The target is a polyketide cyclase from Mesorhizobium: MNRYTVETMSGAEPVSVSYAKTVSAKSAAEWVTGRNVQDWQEETEWVRVTDNTNRVVYKFAFKSPWDGF

The starting antibody Fv, with each chain numbered sequentially: VH: QVQLVQSGAEVKKPGASVKVSCKGSGYNFAKHGIHWVRQAPGQRLEWIGEIDMEKDIEKYNQKFKGRVTLTVDISASTAYMELSSLRSEDTAVYYCARSDEDDALDIWGQGTLVTVSS VL: DVVMTQSPLSLPVTPGEPASISCRSSQSLTMSNGKTKLNWYLQKPGQSPQLLIYGASNRASGVPDRFSGSGSGTDFTLKISRVEAEDVGVYYCMQNGHLPRTFGQGTKVEIK

Computed backbone of the complex, before any changes:
Amino acid sequence: MNRYTVETMSGAEPVSVSYAKTVSAKSAAEWVTGRNVQDWQEETEWVRVTDNTNRVVYKFAFKSPWDGF
Amino acid sequence: QVQLVQSGAEVKKPGASVKVSCKGSGYNFAKHGIHWVRQAPGQRLEWIGEIDMEKDIEKYNQKFKGRVTLTVDISASTAYMELSSLRSEDTAVYYCARSDEDDALDIWGQGTLVTVSS
Amino acid sequence: DVVMTQSPLSLPVTPGEPASISCRSSQSLTMSNGKTKLNWYLQKPGQSPQLLIYGASNRASGVPDRFSGSGSGTDFTLKISRVEAEDVGVYYCMQNGHLPRTFGQGTKVEIK
Repeated sequence: MNRYTVETMSGAEPVSVSYAKTVSAKSAAEWVTGRNVQDWQEETEWVRVTDNTNRVVYKFAFKSPWDGF
Repeated sequence: QVQLVQSGAEVKKPGASVKVSCKGSGYNFAKHGIHWVRQAPGQRLEWIGEIDMEKDIEKYNQKFKGRVTLTVDISASTAYMELSSLRSEDTAVYYCARSDEDDALDIWGQGTLVTVSS
Repeated sequence: DVVMTQSPLSLPVTPGEPASISCRSSQSLTMSNGKTKLNWYLQKPGQSPQLLIYGASNRASGVPDRFSGSGSGTDFTLKISRVEAEDVGVYYCMQNGHLPRTFGQGTKVEIK
């Protein structure tokens, strides 16, 4: 497991900062936010996840509740 | 009987720090999250942050960036909120609250008045 | 931040009559898993908040049947079928689907 910093974003500005220890950046984003995520494609609401060990930054957007149809 | 009991009222000067304790009893403390919420005089409730002991996740409102630290002592069934670099606008009643599996705040502490004045 | 807007902000009531409180969120509170993250709290005078409704429509343990919640998406309602004197206080909606968590302004219910 790695340690992640998870920021929820509005445009360029973080609105929350969370810390999680999980197996992946995607699981960190989903466990912190309680929402399913997908790769970021310029959405205004998004999640920035930093792997604090490897200094790698991941970017996610939220899936809608209807994505599974 | 399930309850959360908080430490007593505090009076602080600007620039100081405060650490509020929240002791849980009557339930398995480590199985529930603890949230911190404040209420300034005449204002709405404001969420500060939360800690999930099972998932080992801490979450903070960015409004308090760098000034709030949430900790737990599971063996003492006690959560702590430390707020540093106090300002007069931090004057409020600070609540801890237990969350359930639906993230509802089902048990609240009695509140701790923190007064910041010069 | 998700903005939570309550209406009305002041609600004088006569005991025995119904009351209704509206809460609207600036973003949908329906999460990826289909759950709705909207809770209602009552803060009686001089007391800590207490949970009334979670998941928009579920009564918390010990909450009387006269309280009911409804709504989905961005529009939510708390109803009291017959107001009692012990129901006075400030009612808050809270969203727990987005970070940071946010509360409405509160609706002060008082006996007229």

All structures and binding effects here are computed predictions, not measurements.

## Candidate 1

The changes are I to E at VH position 57, G to H at VL 97 and P to L at VL 100. On the target, the isoleucine rests against A20 and W31, the glycine grazes T33 and R35, and the proline meets V15.

This variant is predicted to perform far worse than the starting design, which remains the current lead. No reliable pose emerges. A charge beside W31 may be costly, but the three changes cannot be separated.

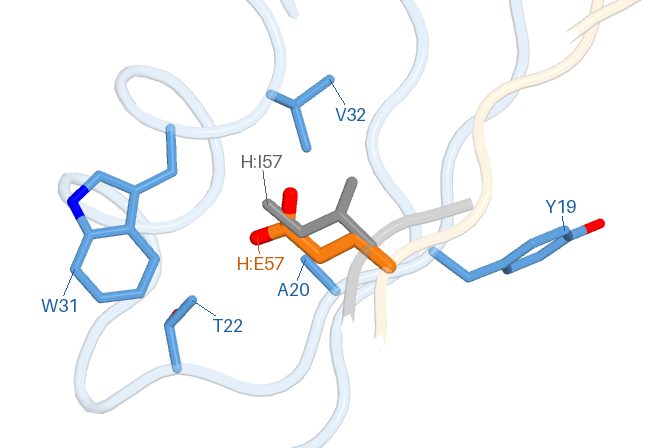
VH I to E at 57, overlaid on the earlier pose, with the old side chain gray, the new one orange and target residues including A20 and W31 blue. Here and below, any dashes link polar atoms that lie close in one sampled model; the text goes by what most predictions agree on, which may be fewer bonds.

## Candidate 2

D to Y at VH position 56 replaces a CDR-H2 residue that skims target Y19, A20 and K21.

With tyrosine installed, the Fv is expected to prove a far inferior binder. It cannot be placed with confidence. Perhaps the ring is too bulky, or the acid complements target K21.

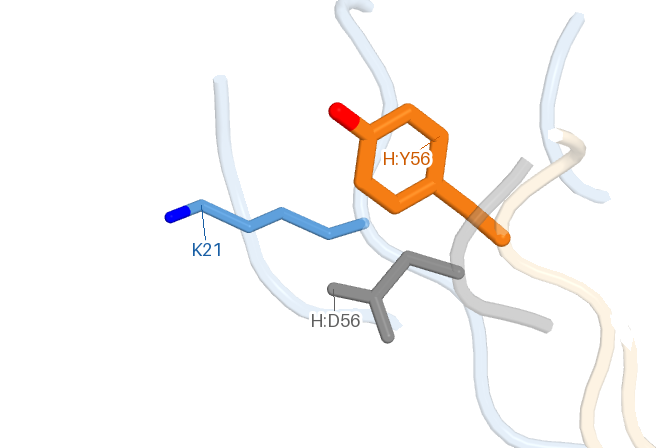
VH D to Y at 56, overlaid on the earlier pose beside target K21.

## Candidate 3

M to F at VL position 31 alters a CDR-L1 residue lying against target R35.

Compared with the current lead, this binder shows a predicted gain in affinity, and the change is carried forward. Phenylalanine keeps the R35 contact, and its flat ring plausibly suits arginine better through a cation-pi interaction.

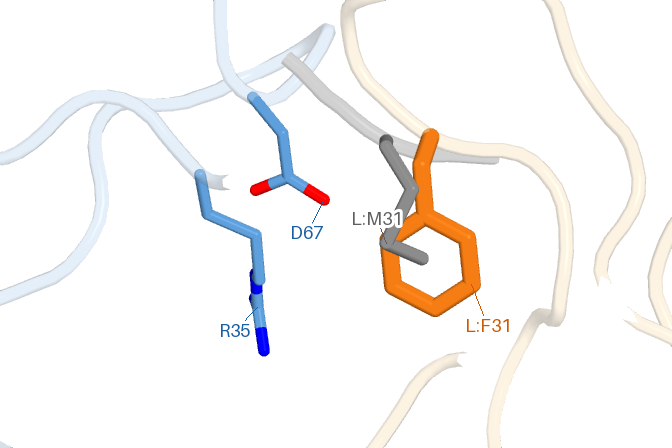
VL M to F at 31, with target R35 and D67.

## Candidate 4

This combines K to F at VH position 55, E to L at VH 58 and L to N at VL 99. The lysine leans on target W31, and the glutamate's backbone pairs with target Y19. VL L99 touches target T8 and V32, making a backbone hydrogen bond to T8.

The prediction for this trio: likely a far poorer binder than the current lead. With no dependable pose, the cause is unclear, though two packing sites are altered at once.

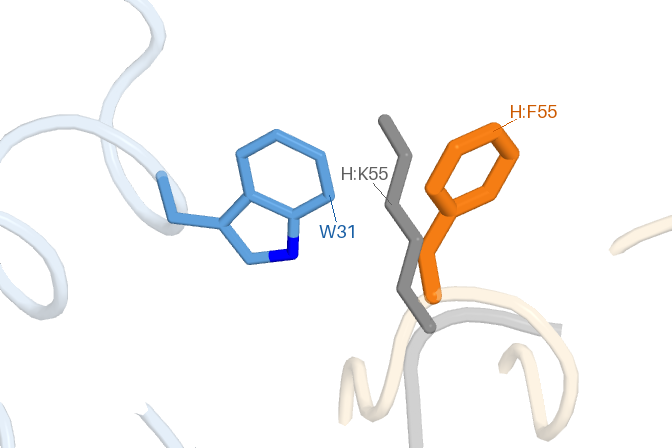
VH K to F at 55, overlaid on the earlier pose beside target W31.

## Candidate 5

VL CDR-L1 takes S to D at position 28, S to G at 32 and N to G at 33. Only VL S32 reaches the target, brushing N36, G68 and F69.

With these changes, the modelled Fv may well bind more avidly, and it becomes the current lead. Both glycines lightly touch target P65, and VL G33 also grazes target W66, while VL D28 finds no lasting partner. Glycine's small size and backbone freedom may let the loop settle against the target's C-terminal tail.

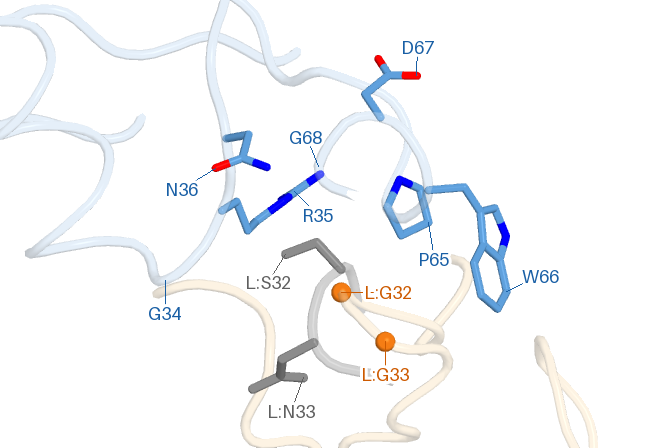
VL S to G at 32 and N to G at 33, near target N36, P65 and W66.

## Candidate 6

The changes are E to L at VH position 58, P to V at VL 100 and R to Y at VL 101. The glutamate pairs backbones with target Y19, the proline sits on target V15, and the arginine has no consistent contact.

If the binder takes on all three, its engagement is predicted to be enhanced, so this is now the current lead. VH L58 keeps the backbone bond and adds packing on Y19, whose ring should suit a nonpolar neighbour. VL V100 meets target S16, while VL Y101 makes no steady contact. Nearby, VH K55 gains a backbone hydrogen bond to target W31, and VH I57 loses target A20. The added packing may help, but no change is isolated.

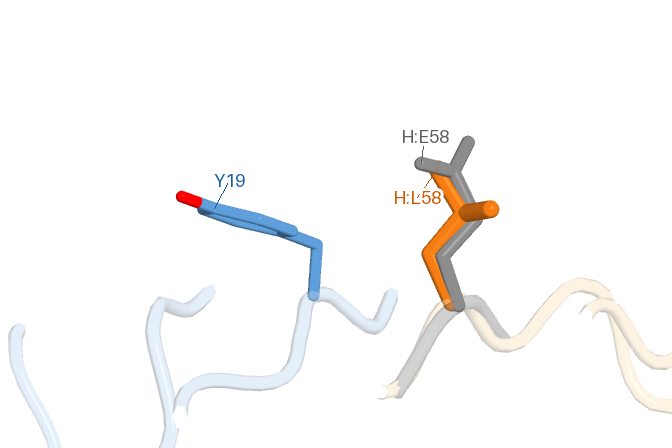
VH E to L at 58, with target Y19.

## Candidate 7

G to S at VL position 32 restores the starting residue where glycine just reaches target P65.

Against the target, this variant is predicted to perform worse than the current lead. Serine brushes target N36 and P65, but neighbouring VL G33 loses a backbone hydrogen bond that it makes to P65 in the current lead. A side chain here probably disfavours the loop shape that bond needs.

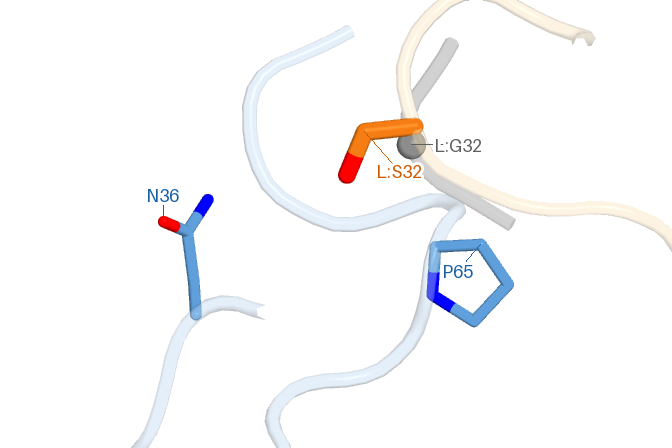
VL G to S at 32, with target N36 and P65.

## Candidate 8

Here K to D at VH position 55 joins I to F at VH 57 and G to W at VL 34. The lysine packs and hydrogen bonds with target W31, the isoleucine covers target W31 and V32, and the glycine skims target W66.

With these installed, the Fv is expected to be a much inferior binder. No trustworthy complex forms. Two new rings could crowd the interface, and aspartate seems a poor partner for W31.

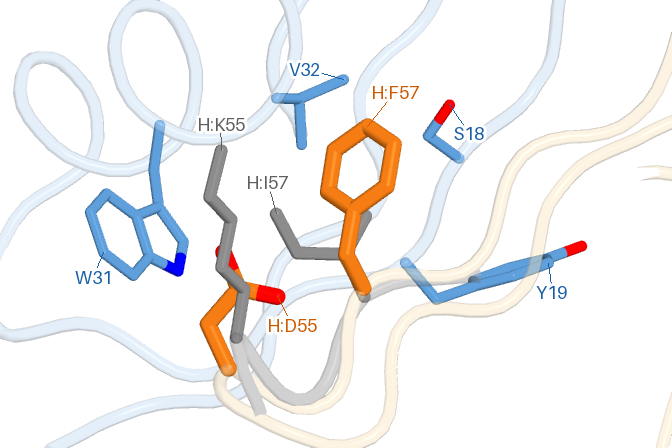
VH I to F at 57 and K to D at 55, overlaid on the earlier pose near target W31 and V32.

## Candidate 9

Three positions revert: L to E at VH position 58, G to S at VL 32 and G to N at VL 33. The leucine packs and pairs backbones with target Y19. VL G32 grazes target P65, and VL G33 bonds to that proline's backbone.

Relative to the current lead, this binder shows a computed loss of affinity. Glutamate keeps the backbone bond but not the packing, serine skims target N36 and P65, and asparagine has no stable contact. Both lost interactions may matter, although the serine is already unfavourable alone.

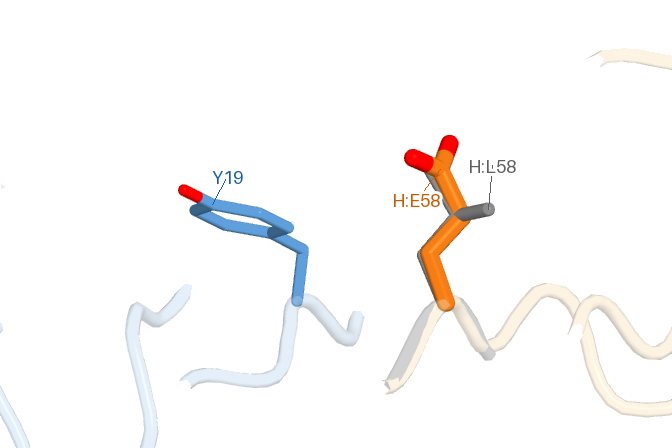
VH L to E at 58, with target Y19.

## Candidate 10

G to Y at VL position 32 puts a ring where glycine lightly touches target P65.

The forecast for tyrosine: likely a poorer binder than the current lead. It only grazes target G34, N36 and P65, and VL G33 again loses its bond to P65. Such glancing contacts apparently cannot repay that loss.

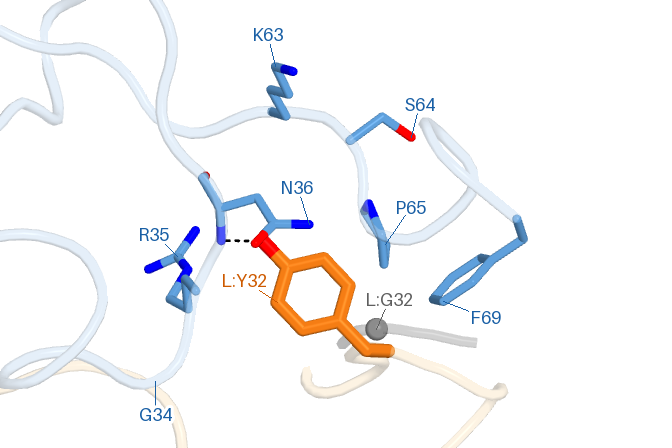
VL G to Y at 32, near target G34, N36 and P65.

## Candidate 11

The changes are K to V at VH position 59, F to E at VL 31 and G to S at VL 32. The lysine lies across target S18 and V32 and hydrogen bonds to the V32 backbone. The phenylalanine rests on target R35, and the glycine brushes target P65.

With this set, the modelled Fv may well bind far less avidly. Its placement is uncertain. Valine cannot supply lysine's side-chain hydrogen bond, but the lost ring and added serine could also contribute.

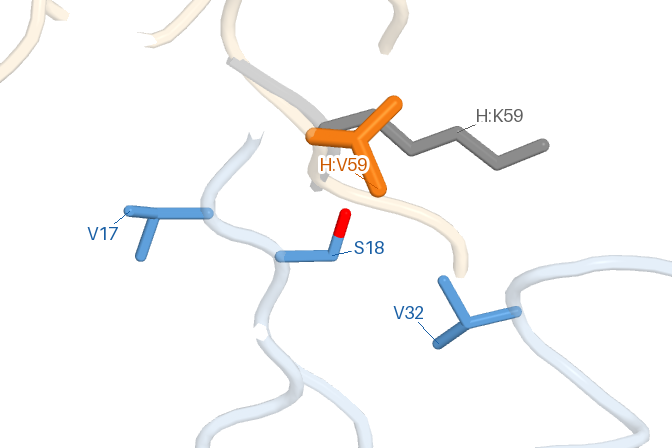
VH K to V at 59, overlaid on the earlier pose near target V17, S18 and V32.

## Candidate 12

G to V at VL position 32 adds a branched side chain where glycine skims target P65.

If the binder takes on valine, its engagement is predicted to be impaired. Valine makes faint contact with target G34, N36 and P65, and the bond from VL G33 to P65 disappears. Polar, aromatic and aliphatic replacements all share this loss, suggesting that the loop needs glycine's backbone freedom.

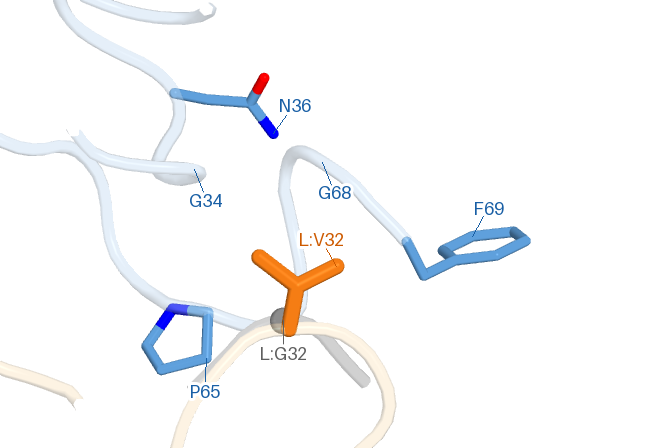
VL G to V at 32, near target G34, N36 and P65.

## Candidate 13

K to F at VH position 55 now comes alone. The lysine lies against target W31 and makes a backbone hydrogen bond to it.

The variant is predicted to perform far worse than the current lead. There is no reliable pose to explain why, though a rigid ring may not fit where flexible lysine does. This change could be enough to account for candidate 4.

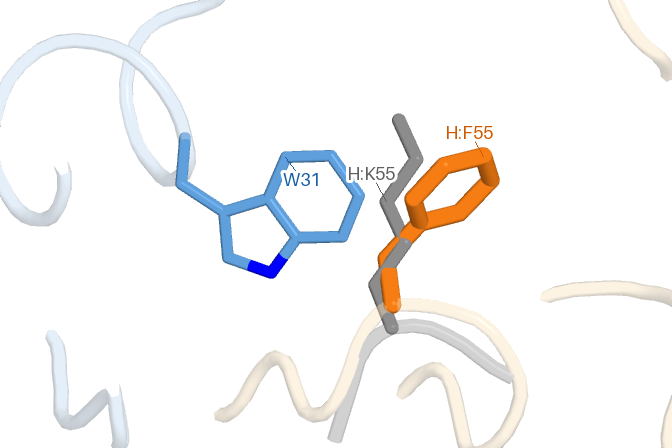
VH K to F at 55, overlaid on the earlier pose next to target W31.

## Candidate 14

K to N at VH position 59 shortens the side chain that spans target S18 and V32 and bonds to the V32 backbone.

With asparagine installed, the Fv is expected to prove a far inferior binder. No convincing pose results. Asparagine can donate hydrogen bonds but, like valine in candidate 11, probably lacks the reach, and neither retains the positive charge.

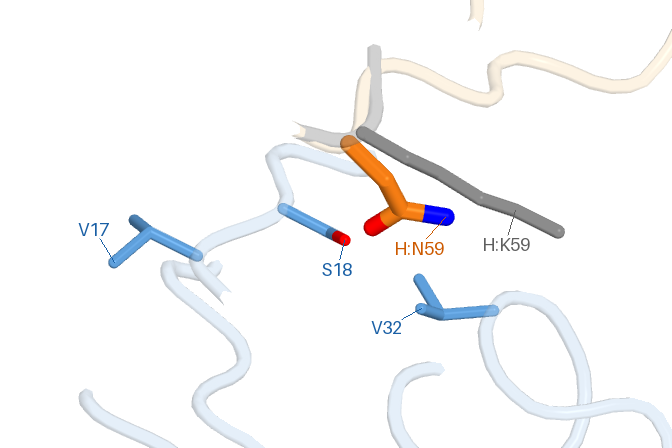
VH K to N at 59, overlaid on the earlier pose near target V17, S18 and V32.

## Candidate 15

VL receives F to M at position 31, G to D at 33 and N to Y at 96. The phenylalanine contacts target R35, the glycine pairs backbones with target P65, and the asparagine has no regular target partner.

Compared with the current lead, this binder shows a large predicted loss of affinity. Methionine still meets R35, but neither VL D33 nor VL Y96 holds a contact, and VH I57 slips off target V32. Undoing candidate 3 while losing the P65 bond probably explains part of the drop.

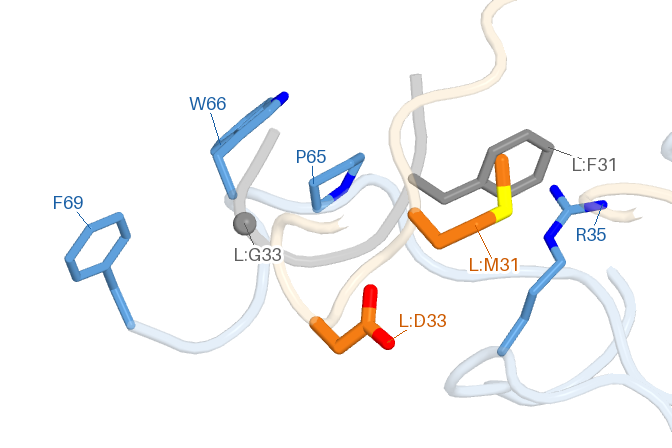
VL F to M at 31 and G to D at 33, with target R35, P65, W66 and F69.

## Candidate 16

This combines I to M at VH position 57, G to S at VL 97 and V to Y at VL 100. The isoleucine sits on target W31 and V32, the glycine grazes target R35, and the valine meets target S16.

With these changes, the modelled Fv may well bind much less avidly. No pose is dependable enough to show why. Crowding in CDR-L3 and loss of isoleucine's branched shape are both possible.

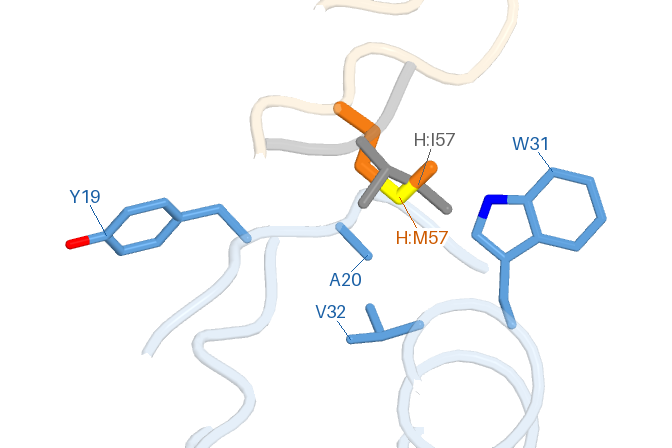
VH I to M at 57, with target Y19, A20, W31 and V32.

## What the predictions favour

The best design overall is candidate 6: VH: QVQLVQSGAEVKKPGASVKVSCKGSGYNFAKHGIHWVRQAPGQRLEWIGEIDMEKDILKYNQKFKGRVTLTVDISASTAYMELSSLRSEDTAVYYCARSDEDDALDIWGQGTLVTVSS VL: DVVMTQSPLSLPVTPGEPASISCRSSQDLTFGGGKTKLNWYLQKPGQSPQLLIYGASNRASGVPDRFSGSGSGTDFTLKISRVEAEDVGVYYCMQNGHLVYTFGQGTKVEIK

It accumulates the changes from candidates 3, 5 and 6 and is predicted to bind far better than the start, with a confidently modelled interface.

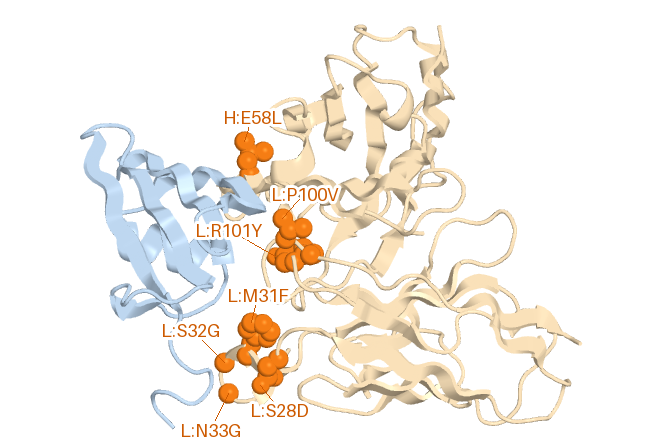
The final complex, with the target pale blue, the binder pale orange and side chains that differ from the start as orange spheres.

The predictions favour a binder that pairs with the target's strand, with VH L58, Y60 and Q62 bonding backbone to backbone with target Y19, V17 and V15. Leucine at VH 58 adds nonpolar packing. Against the target's helix at W31 and V32, they favour long, flexible lysines at VH 55 and 59, alongside hydrophobic VH I57, whose role is never tested alone.

In VL, they favour an aromatic ring at 31 against target R35, and glycines at 32 and 33 so the backbone can reach target P65. VL H98 hydrogen bonds to target R35 and E45, while VL T30, L99 and V100 cover target W66, T8 and S16.

The predictions argue against adding a side chain at VL 32, placing aromatics at VH 55 or 56, and shortening VH K59.